# Side-chain replacements in a nanobody against TusA

The target is the sulfurtransferase TusA from Rhodobacterales. Its binding site spans a helical surface and the strands beside it, combining hydrophobic side chains with acidic ones.

Target sequence: MITKLDTKGLLCPLPVLKARKTLSKLAQGDILHVYATDPAAIVDMPHYCAESGHILLDIEEQSDGVTLYKIEKN

Starting nanobody: EVQLVESGGGLVQPGRSLTLSCAASGFTLSTYIAGWYRQAPGKQRELVAAIFRTIIVYADSVKGRFTISRDNAKNSIYLQMNSLRPEDTALYYCAAINNYLTTELYWGQGTQVTVSS

Co-folded model of the target and the binder:
């Protein structure tokens, strides 16, 4: 199951905090797609995944300064 | 064997400049999120700057003074530190973050920067 989370325009620490909250509601193996524009997320998301044990599957640059983070609930 | 080796630290007077270097071996640094962190005595380690593909991020406290750069041919990143202040005193670490299958953080041993009169 893939869930989408929009955090465009939000600044640190909000994108990671919202991802954490959403992941707490997901089942193991579910996929979260987080959309963010804060450049700090490029380091915050991997650090969160390393600490929490969730799997950062991909970081995908999109148009208009948006970056997509694909996270598997573990 | 994966390694990150920092160099370029030292003791400098306020207002002066230093350039830190970080050379990676055992992997291709450009495919990772690469950056600089620092830790002052009694404080938490904090991000200074990071680079991934076209995305560059700086801590607010260093914007306009520090510049991160990458040389893919040398498998290295650099931190140009201008207008140094005593509060920049810290142990500076190079880091690489794997954004692939398993989130892995690789750290160097650190290079000390001391800014003092």
């Amino acid at each position: 199951m893939i869930t989408k989370l929009d955090t465009k325009g939000l600044l640190c620490p909000l994108p990671v905090l919202k991802a954490r909250k959403t992941l707490s509601k997901l089942a193991q193996g579910d996929i979260l797609h987080v959309y963010a524009t804060d450049p700090a997320a490029i380091v915050d998301m991997p650090h969160y995944c390393a600490e929490s044990g969730h799997i950062l599957l991909d970081i995908e640059e999109q148009s208009d300064g948006v970056t997509l983070y694909k996270i598997e609930k573990n | 064997e994966v390694q990150l080796v920092e160099s370029g630290g030292g003791l400098v007077q306020p207002g002066r400049s230093l350039t830190l270097s970080c050379a990676a071996s055992g992997f291709t640094l450009s495919t990772y999120i690469a950056g600089w962190y620092r830790q002052a005595p009694g404080k938490q380690r904090e991000l200074v700057a990071a680079i991934f593909r076209t995305i560059i991020v700086y801590a607010d406290s260093v914007k306009g003074r520090f510049t991160i750069s990458r040389d893919n041919a040398k498998n290295s990143i650099y931190l140009q530190m201008n207008s140094l202040r005593p509060e920049d005193t810290a142990l500076y670490y190079c880091a690489a973050i794997n954004n692939y299958l398993t989130t892995e953080l690789y750290w160097g041993q650190g290079t000390q920067v001391t800014v003092s009169s």

At the start, the binder's CDR2 loop covers target P39, I42, I59 and E61, while CDR3 and the framework meet target V43, P46, H47 and A50. All structures here are computed, and each change in binding reflects a model's assessment of the predicted interface, not a measurement. Each design is built on and compared with the reference, the best design so far, and only improvements carry forward.

1. The predicted affinity with I55W is compromised. In CDR2, I55 fits among target P39, I42, E61 and T67. The tryptophan variant cannot be placed reliably, which suggests that its ring is too bulky for this space.

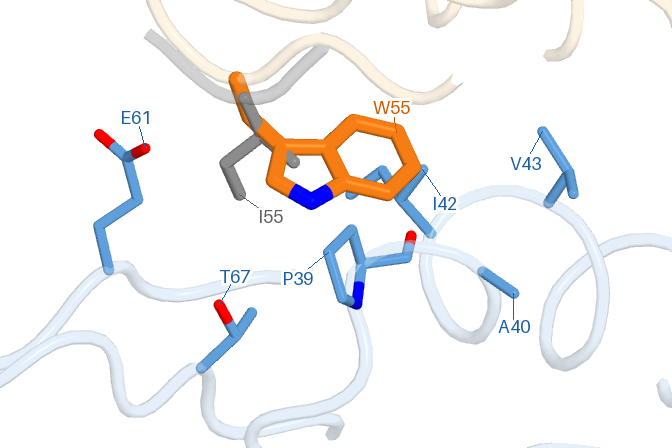
I55W, overlaid on the earlier pose near target P39, A40, I42, V43, E61 and T67, with the old side chain gray, the new orange and target residues blue. Here and below, any dashes link polar atoms that lie close in one sampled model; the text goes by what most predictions agree on, which may be fewer bonds.

2. With I33V/T54H/Y100W, modelled binding is essentially unaffected. The shorter V33 in CDR1 keeps target I42 but loses I59, while H54 in CDR2 preserves hydrogen bonding to target E61. In CDR3, W100 only grazes the target, as tyrosine does, and T103 loses target P46. The starting design remains the reference.

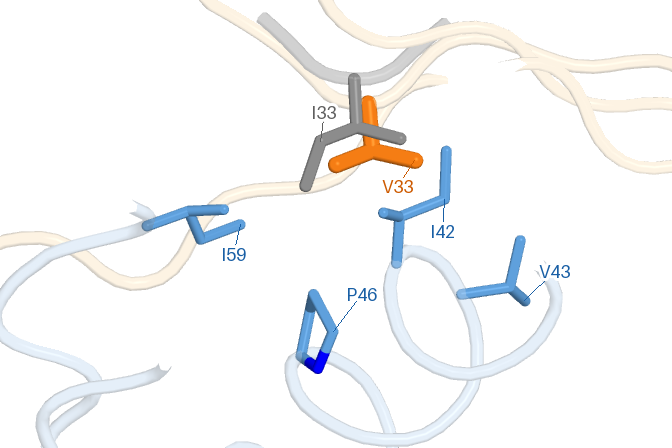
I33V beside target I42, V43, P46 and I59.

3. I33W is predicted to weaken binding. The binder's I33 rests against target I42 and I59, and tryptophan leaves the complex uncertain. A compact aliphatic side chain probably fits this hydrophobic patch better than a large ring.

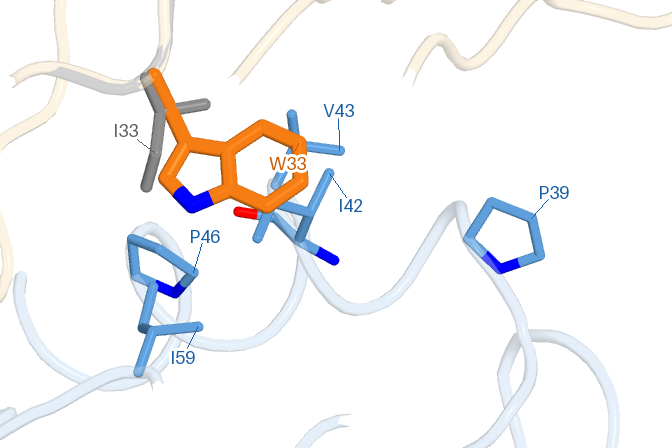
I33W, overlaid on the earlier pose, with target P39, I42, V43, P46 and I59.

4. The T103Y variant's computed affinity increases, and it becomes the reference. This CDR3 position touches target P46 and A50 before and after, though a ring may cover them more fully. The contacts do not clearly explain the gain, since binder Y37 loses its hydrogen bond to target H47, and binder I97 and L105 lose packing on target P46 and H47, respectively.

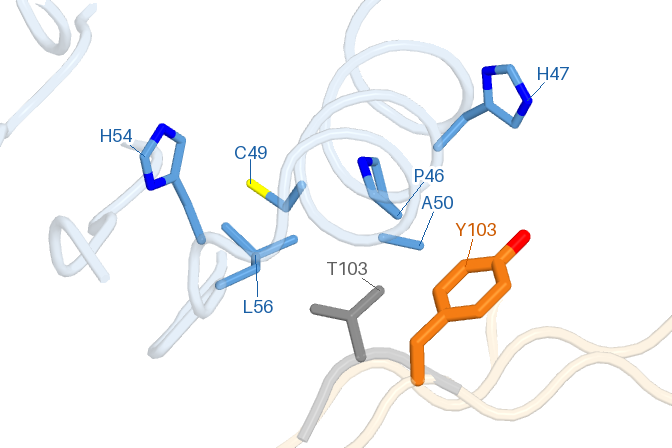
T103Y beside target P46, H47, C49, A50, H54 and L56.

5. T54R/I55L/V57I is expected to make the nanobody a looser binder. In the reference, T54 hydrogen-bonds to target E61, I55 packs alongside, and V57 covers target P39 and A40. The variant has no dependable binding geometry, and the loss cannot be assigned to any one of these CDR2 replacements.

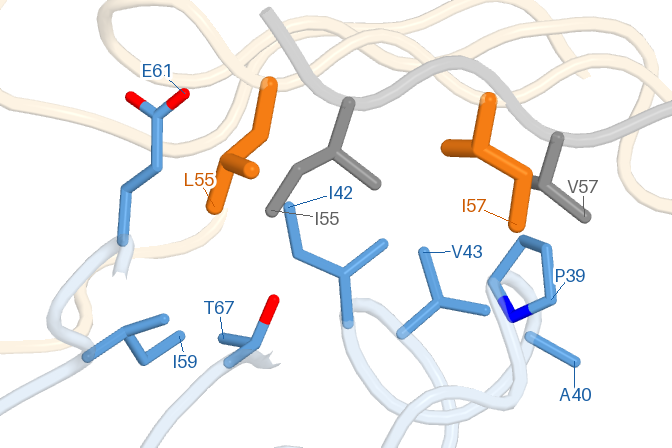
I55L/V57I among target P39, A40, I42, V43, I59, E61 and T67.

6. With T54V, the binder's modelled hold loosens. Valine resembles threonine in shape but lacks its hydroxyl, and the hydrogen bond to target E61 disappears. The binder shifts: its R53 gains a salt bridge to target D58, but its I33 and F52 leave target I42, and its I55 leaves target P39.

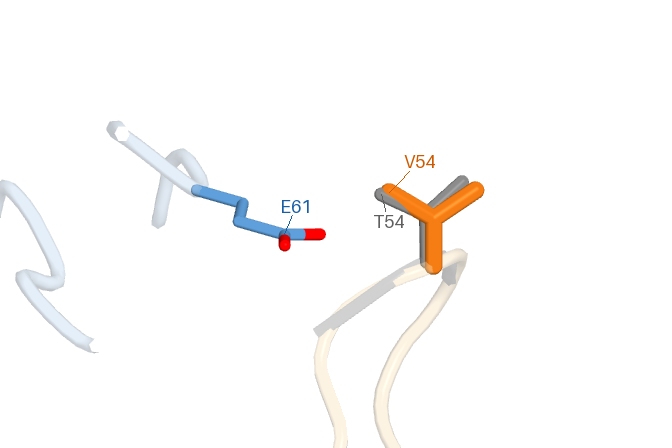
T54V beside target E61, with the old binder overlaid on the new pose.

7. Predicted affinity with T54S is about unaltered, so the reference keeps threonine. Serine retains a hydroxyl and hydrogen-bonds to target E61. Read alongside the valine result, this suggests that the polar group matters more here than the methyl group.

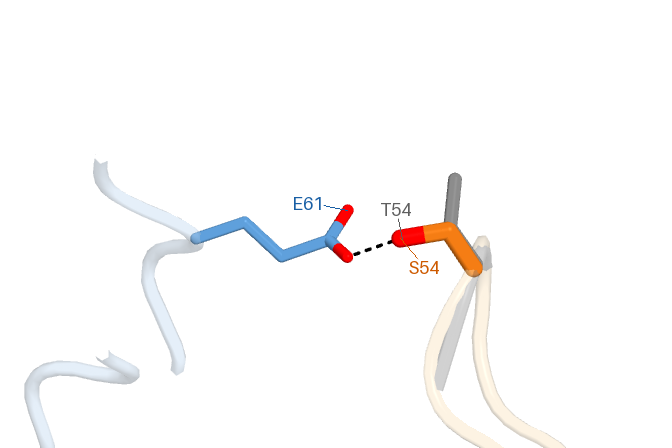
T54S beside target E61.

8. With F52D, computed binding suffers greatly. The CDR2 ring of F52 lies on target I42 and I59, whereas aspartate yields no credible complex. The likely cost is trading hydrophobic packing for a charge that is expensive to bury.

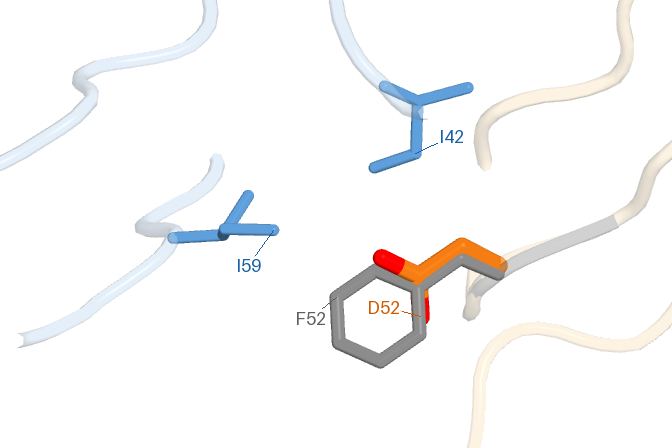
F52D, overlaid on the earlier pose, with target I42 and I59.

9. A50D sharply weakens predicted binding. The binder's A50, in CDR2, only brushes target V43, yet with aspartate the binder has no reliable placement. A position with little contact may still lack room for a larger, charged group.

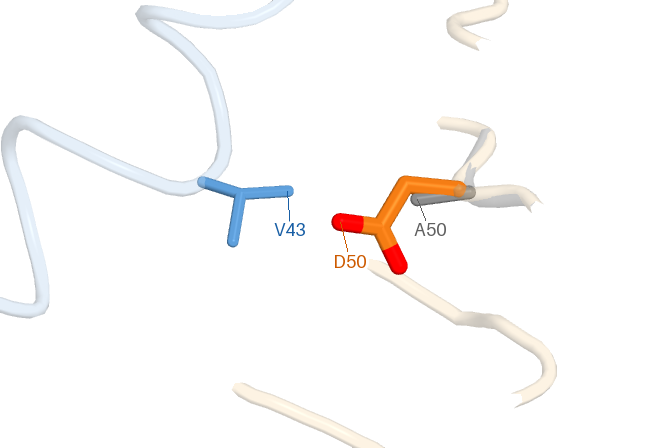
Binder A50D, overlaid on the earlier pose, with target V43.

10. The I55H variant's modelled affinity decreases steeply. Isoleucine's packing against target P39, I42, E61 and T67 gives way to an uncertain arrangement. Histidine, like tryptophan, is a flat ring, and its polarity may suit this largely nonpolar space even less.

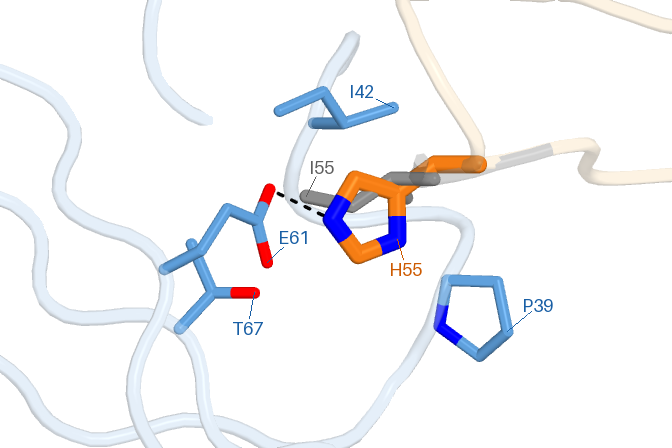
I55H among target P39, I42, E61 and T67.

11. F52Y/N99P/Y103T is predicted to make a much tighter binder, which becomes the reference. The binder shifts, with Y52 keeping target I59 but leaving I42. In CDR3, P99 meets target P46 where asparagine met I59, and the restored T103 makes no lasting contact. Binder R53 gains a salt bridge to target D58, and binder Y100 and T102 reach target L56 and P46, although some packing on target P39, V43 and E61 is lost. Proline may stiffen the loop favorably, but no replacement is tested alone.

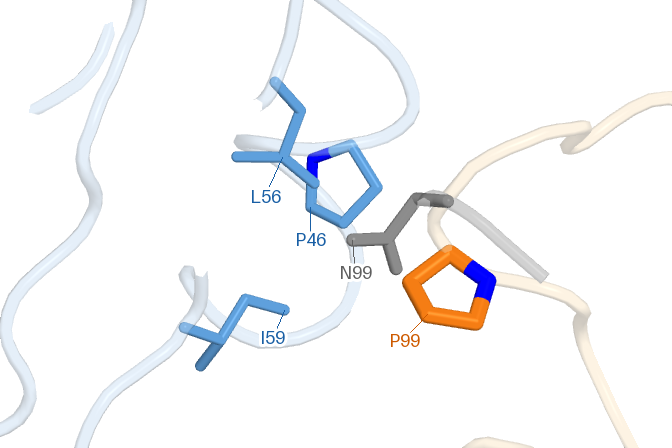
N99P beside target P46, L56 and I59.

12. With I55D/P99V/T102W, the computed hold loosens greatly. In the reference, I55 lies against target I59 and E61, while P99 and T102 both meet target P46. The variant finds no trustworthy fit. Charge repulsion near target E61, a more flexible loop and tryptophan's bulk could each contribute.

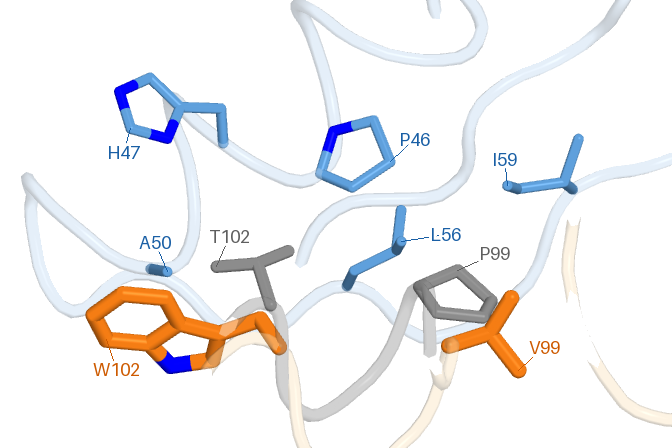
P99V/T102W, overlaid on the earlier pose, with target P46, H47, A50, L56 and I59.

13. Expected affinity with Y100D is severely compromised. The binder's Y100 covers target L56, and with aspartate the complex is poorly defined. A short carboxylate probably cannot replace that packing and may be repelled by target D58.

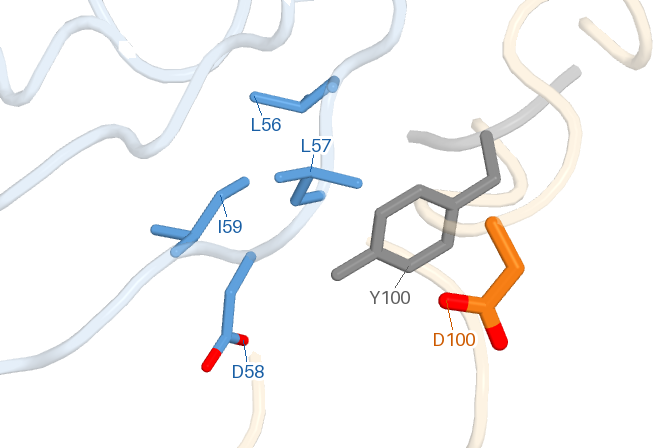
Y100D beside target L56, L57, D58 and I59.

14. With Y52F/T54S/Y100F, predicted binding suffers. The three binder positions keep their respective target partners, I59, E61 and L56, and F100 adds target D58, so the contacts do not explain the decline. The tyrosine hydroxyls may matter, but their effect is not isolated.

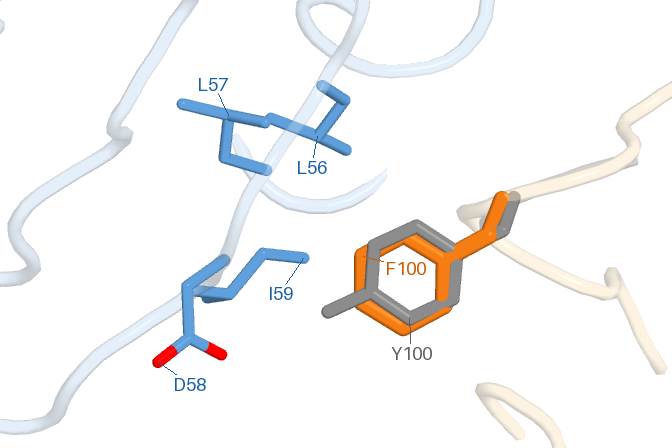
Y100F beside target L56, L57, D58 and I59.

15. A50D/Y58N/Y100D greatly weakens modelled binding. In the reference's CDR2, A50 and Y58 only skim target I42 and P39, while Y100 rests on target L56. No convincing complex emerges for the variant. Each aspartate is unfavorable alone, so little can be inferred about Y58N.

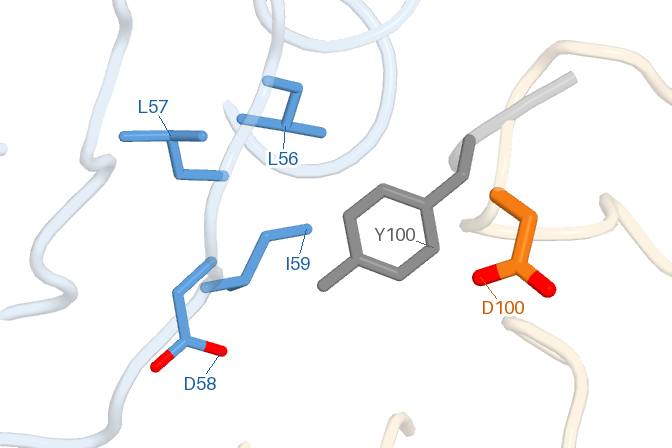
Y100D, overlaid on the earlier pose, with target L56, L57, D58 and I59.

16. The I97M variant's predicted affinity increases, and it becomes the reference. In CDR3, I97 reaches only target V43, whereas methionine spans target V43, P46 and H47. Binder T102 also gains target H47. The longer, flexible side chain appears to follow the helix surface better than branched isoleucine.

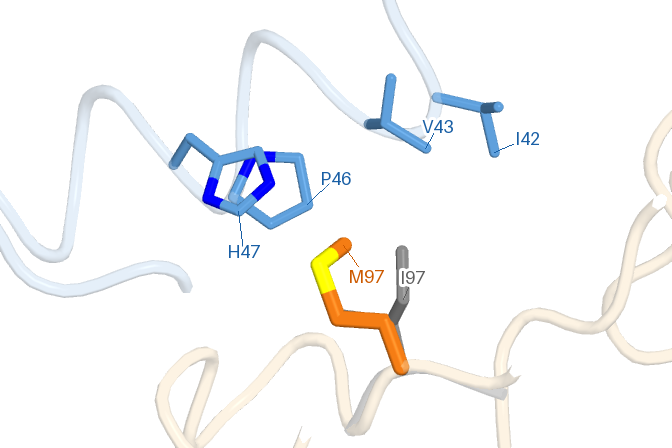
I97M beside target I42, V43, P46 and H47.

17. V57I is expected to make a much looser binder. Valine touches target P39, and isoleucine adds target A40, I42 and V43. Other packing appears too, but binder R53 loses its salt bridge to target D58, and binder I55 and M97 lose target I59 and V43, respectively. The extra bulk seems to push the binder away from more valuable interactions.

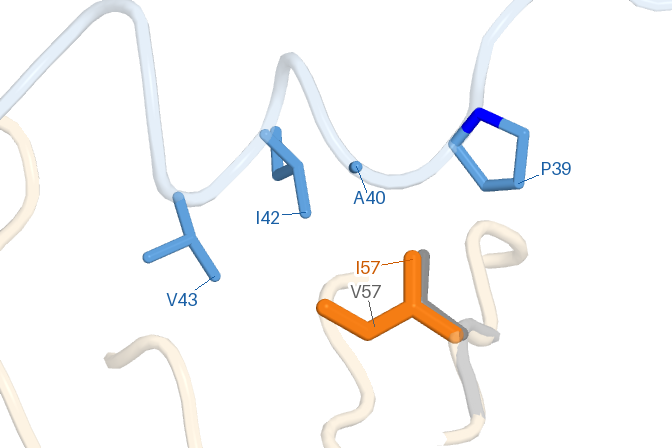
V57I near target P39, A40, I42 and V43, with the old binder overlaid on the new pose.

18. With M97K, the modelled hold loosens sharply. Methionine lies along target V43, P46 and H47, while lysine merely grazes the latter two. Despite new packing elsewhere, the salt bridge to target D58 breaks, and binder I33 and I55 lose target I42 and I59, respectively. Lysine is also long and flexible, so its charge is the probable liability.

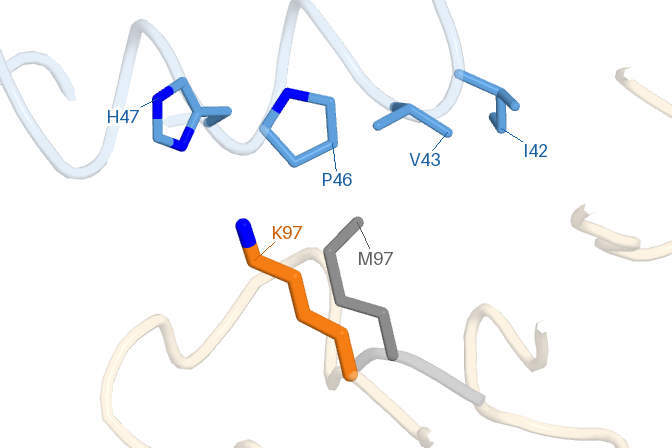
M97K beside target I42, V43, P46 and H47.

The best overall is design 16, which differs from the start by F52Y/I97M/N99P. Its interface is modelled with confidence, and its predicted binding is far better than the start's.

Final nanobody: EVQLVESGGGLVQPGRSLTLSCAASGFTLSTYIAGWYRQAPGKQRELVAAIYRTIIVYADSVKGRFTISRDNAKNSIYLQMNSLRPEDTALYYCAAMNPYLTTELYWGQGTQVTVSS

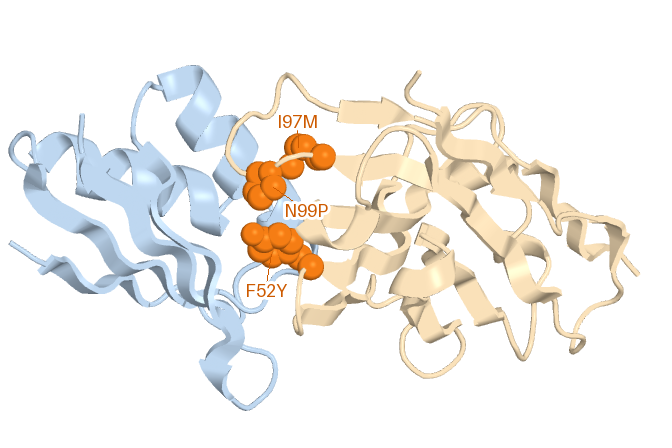
The final complex, with the target pale blue, the binder pale orange and the F52Y/I97M/N99P side chains as orange spheres.

The predictions favor a binder that covers TusA's hydrophobic surface and supplies polar partners for its acidic strand. Along the helix, binder M97, P99 and T102 provide uncharged packing across target V43, P46, H47 and A50, while compact I33 and V57 meet target I42 and P39. On the strands, the preferred binder residues are tyrosines at 52 and 100, against target I59 and L56, and isoleucine at 55, against target I59, E60 and E61. Binder R53 pairs with target D58 and the backbone of target I59, and position 54 calls for a hydrogen-bond donor to target E61.

The predictions disfavor aspartate at binder positions 50, 52 and 100, lysine at 97, rings at 33 and 55, and even slightly more bulk at 57. Added contact appears to help only when the rest of the interface can accommodate it.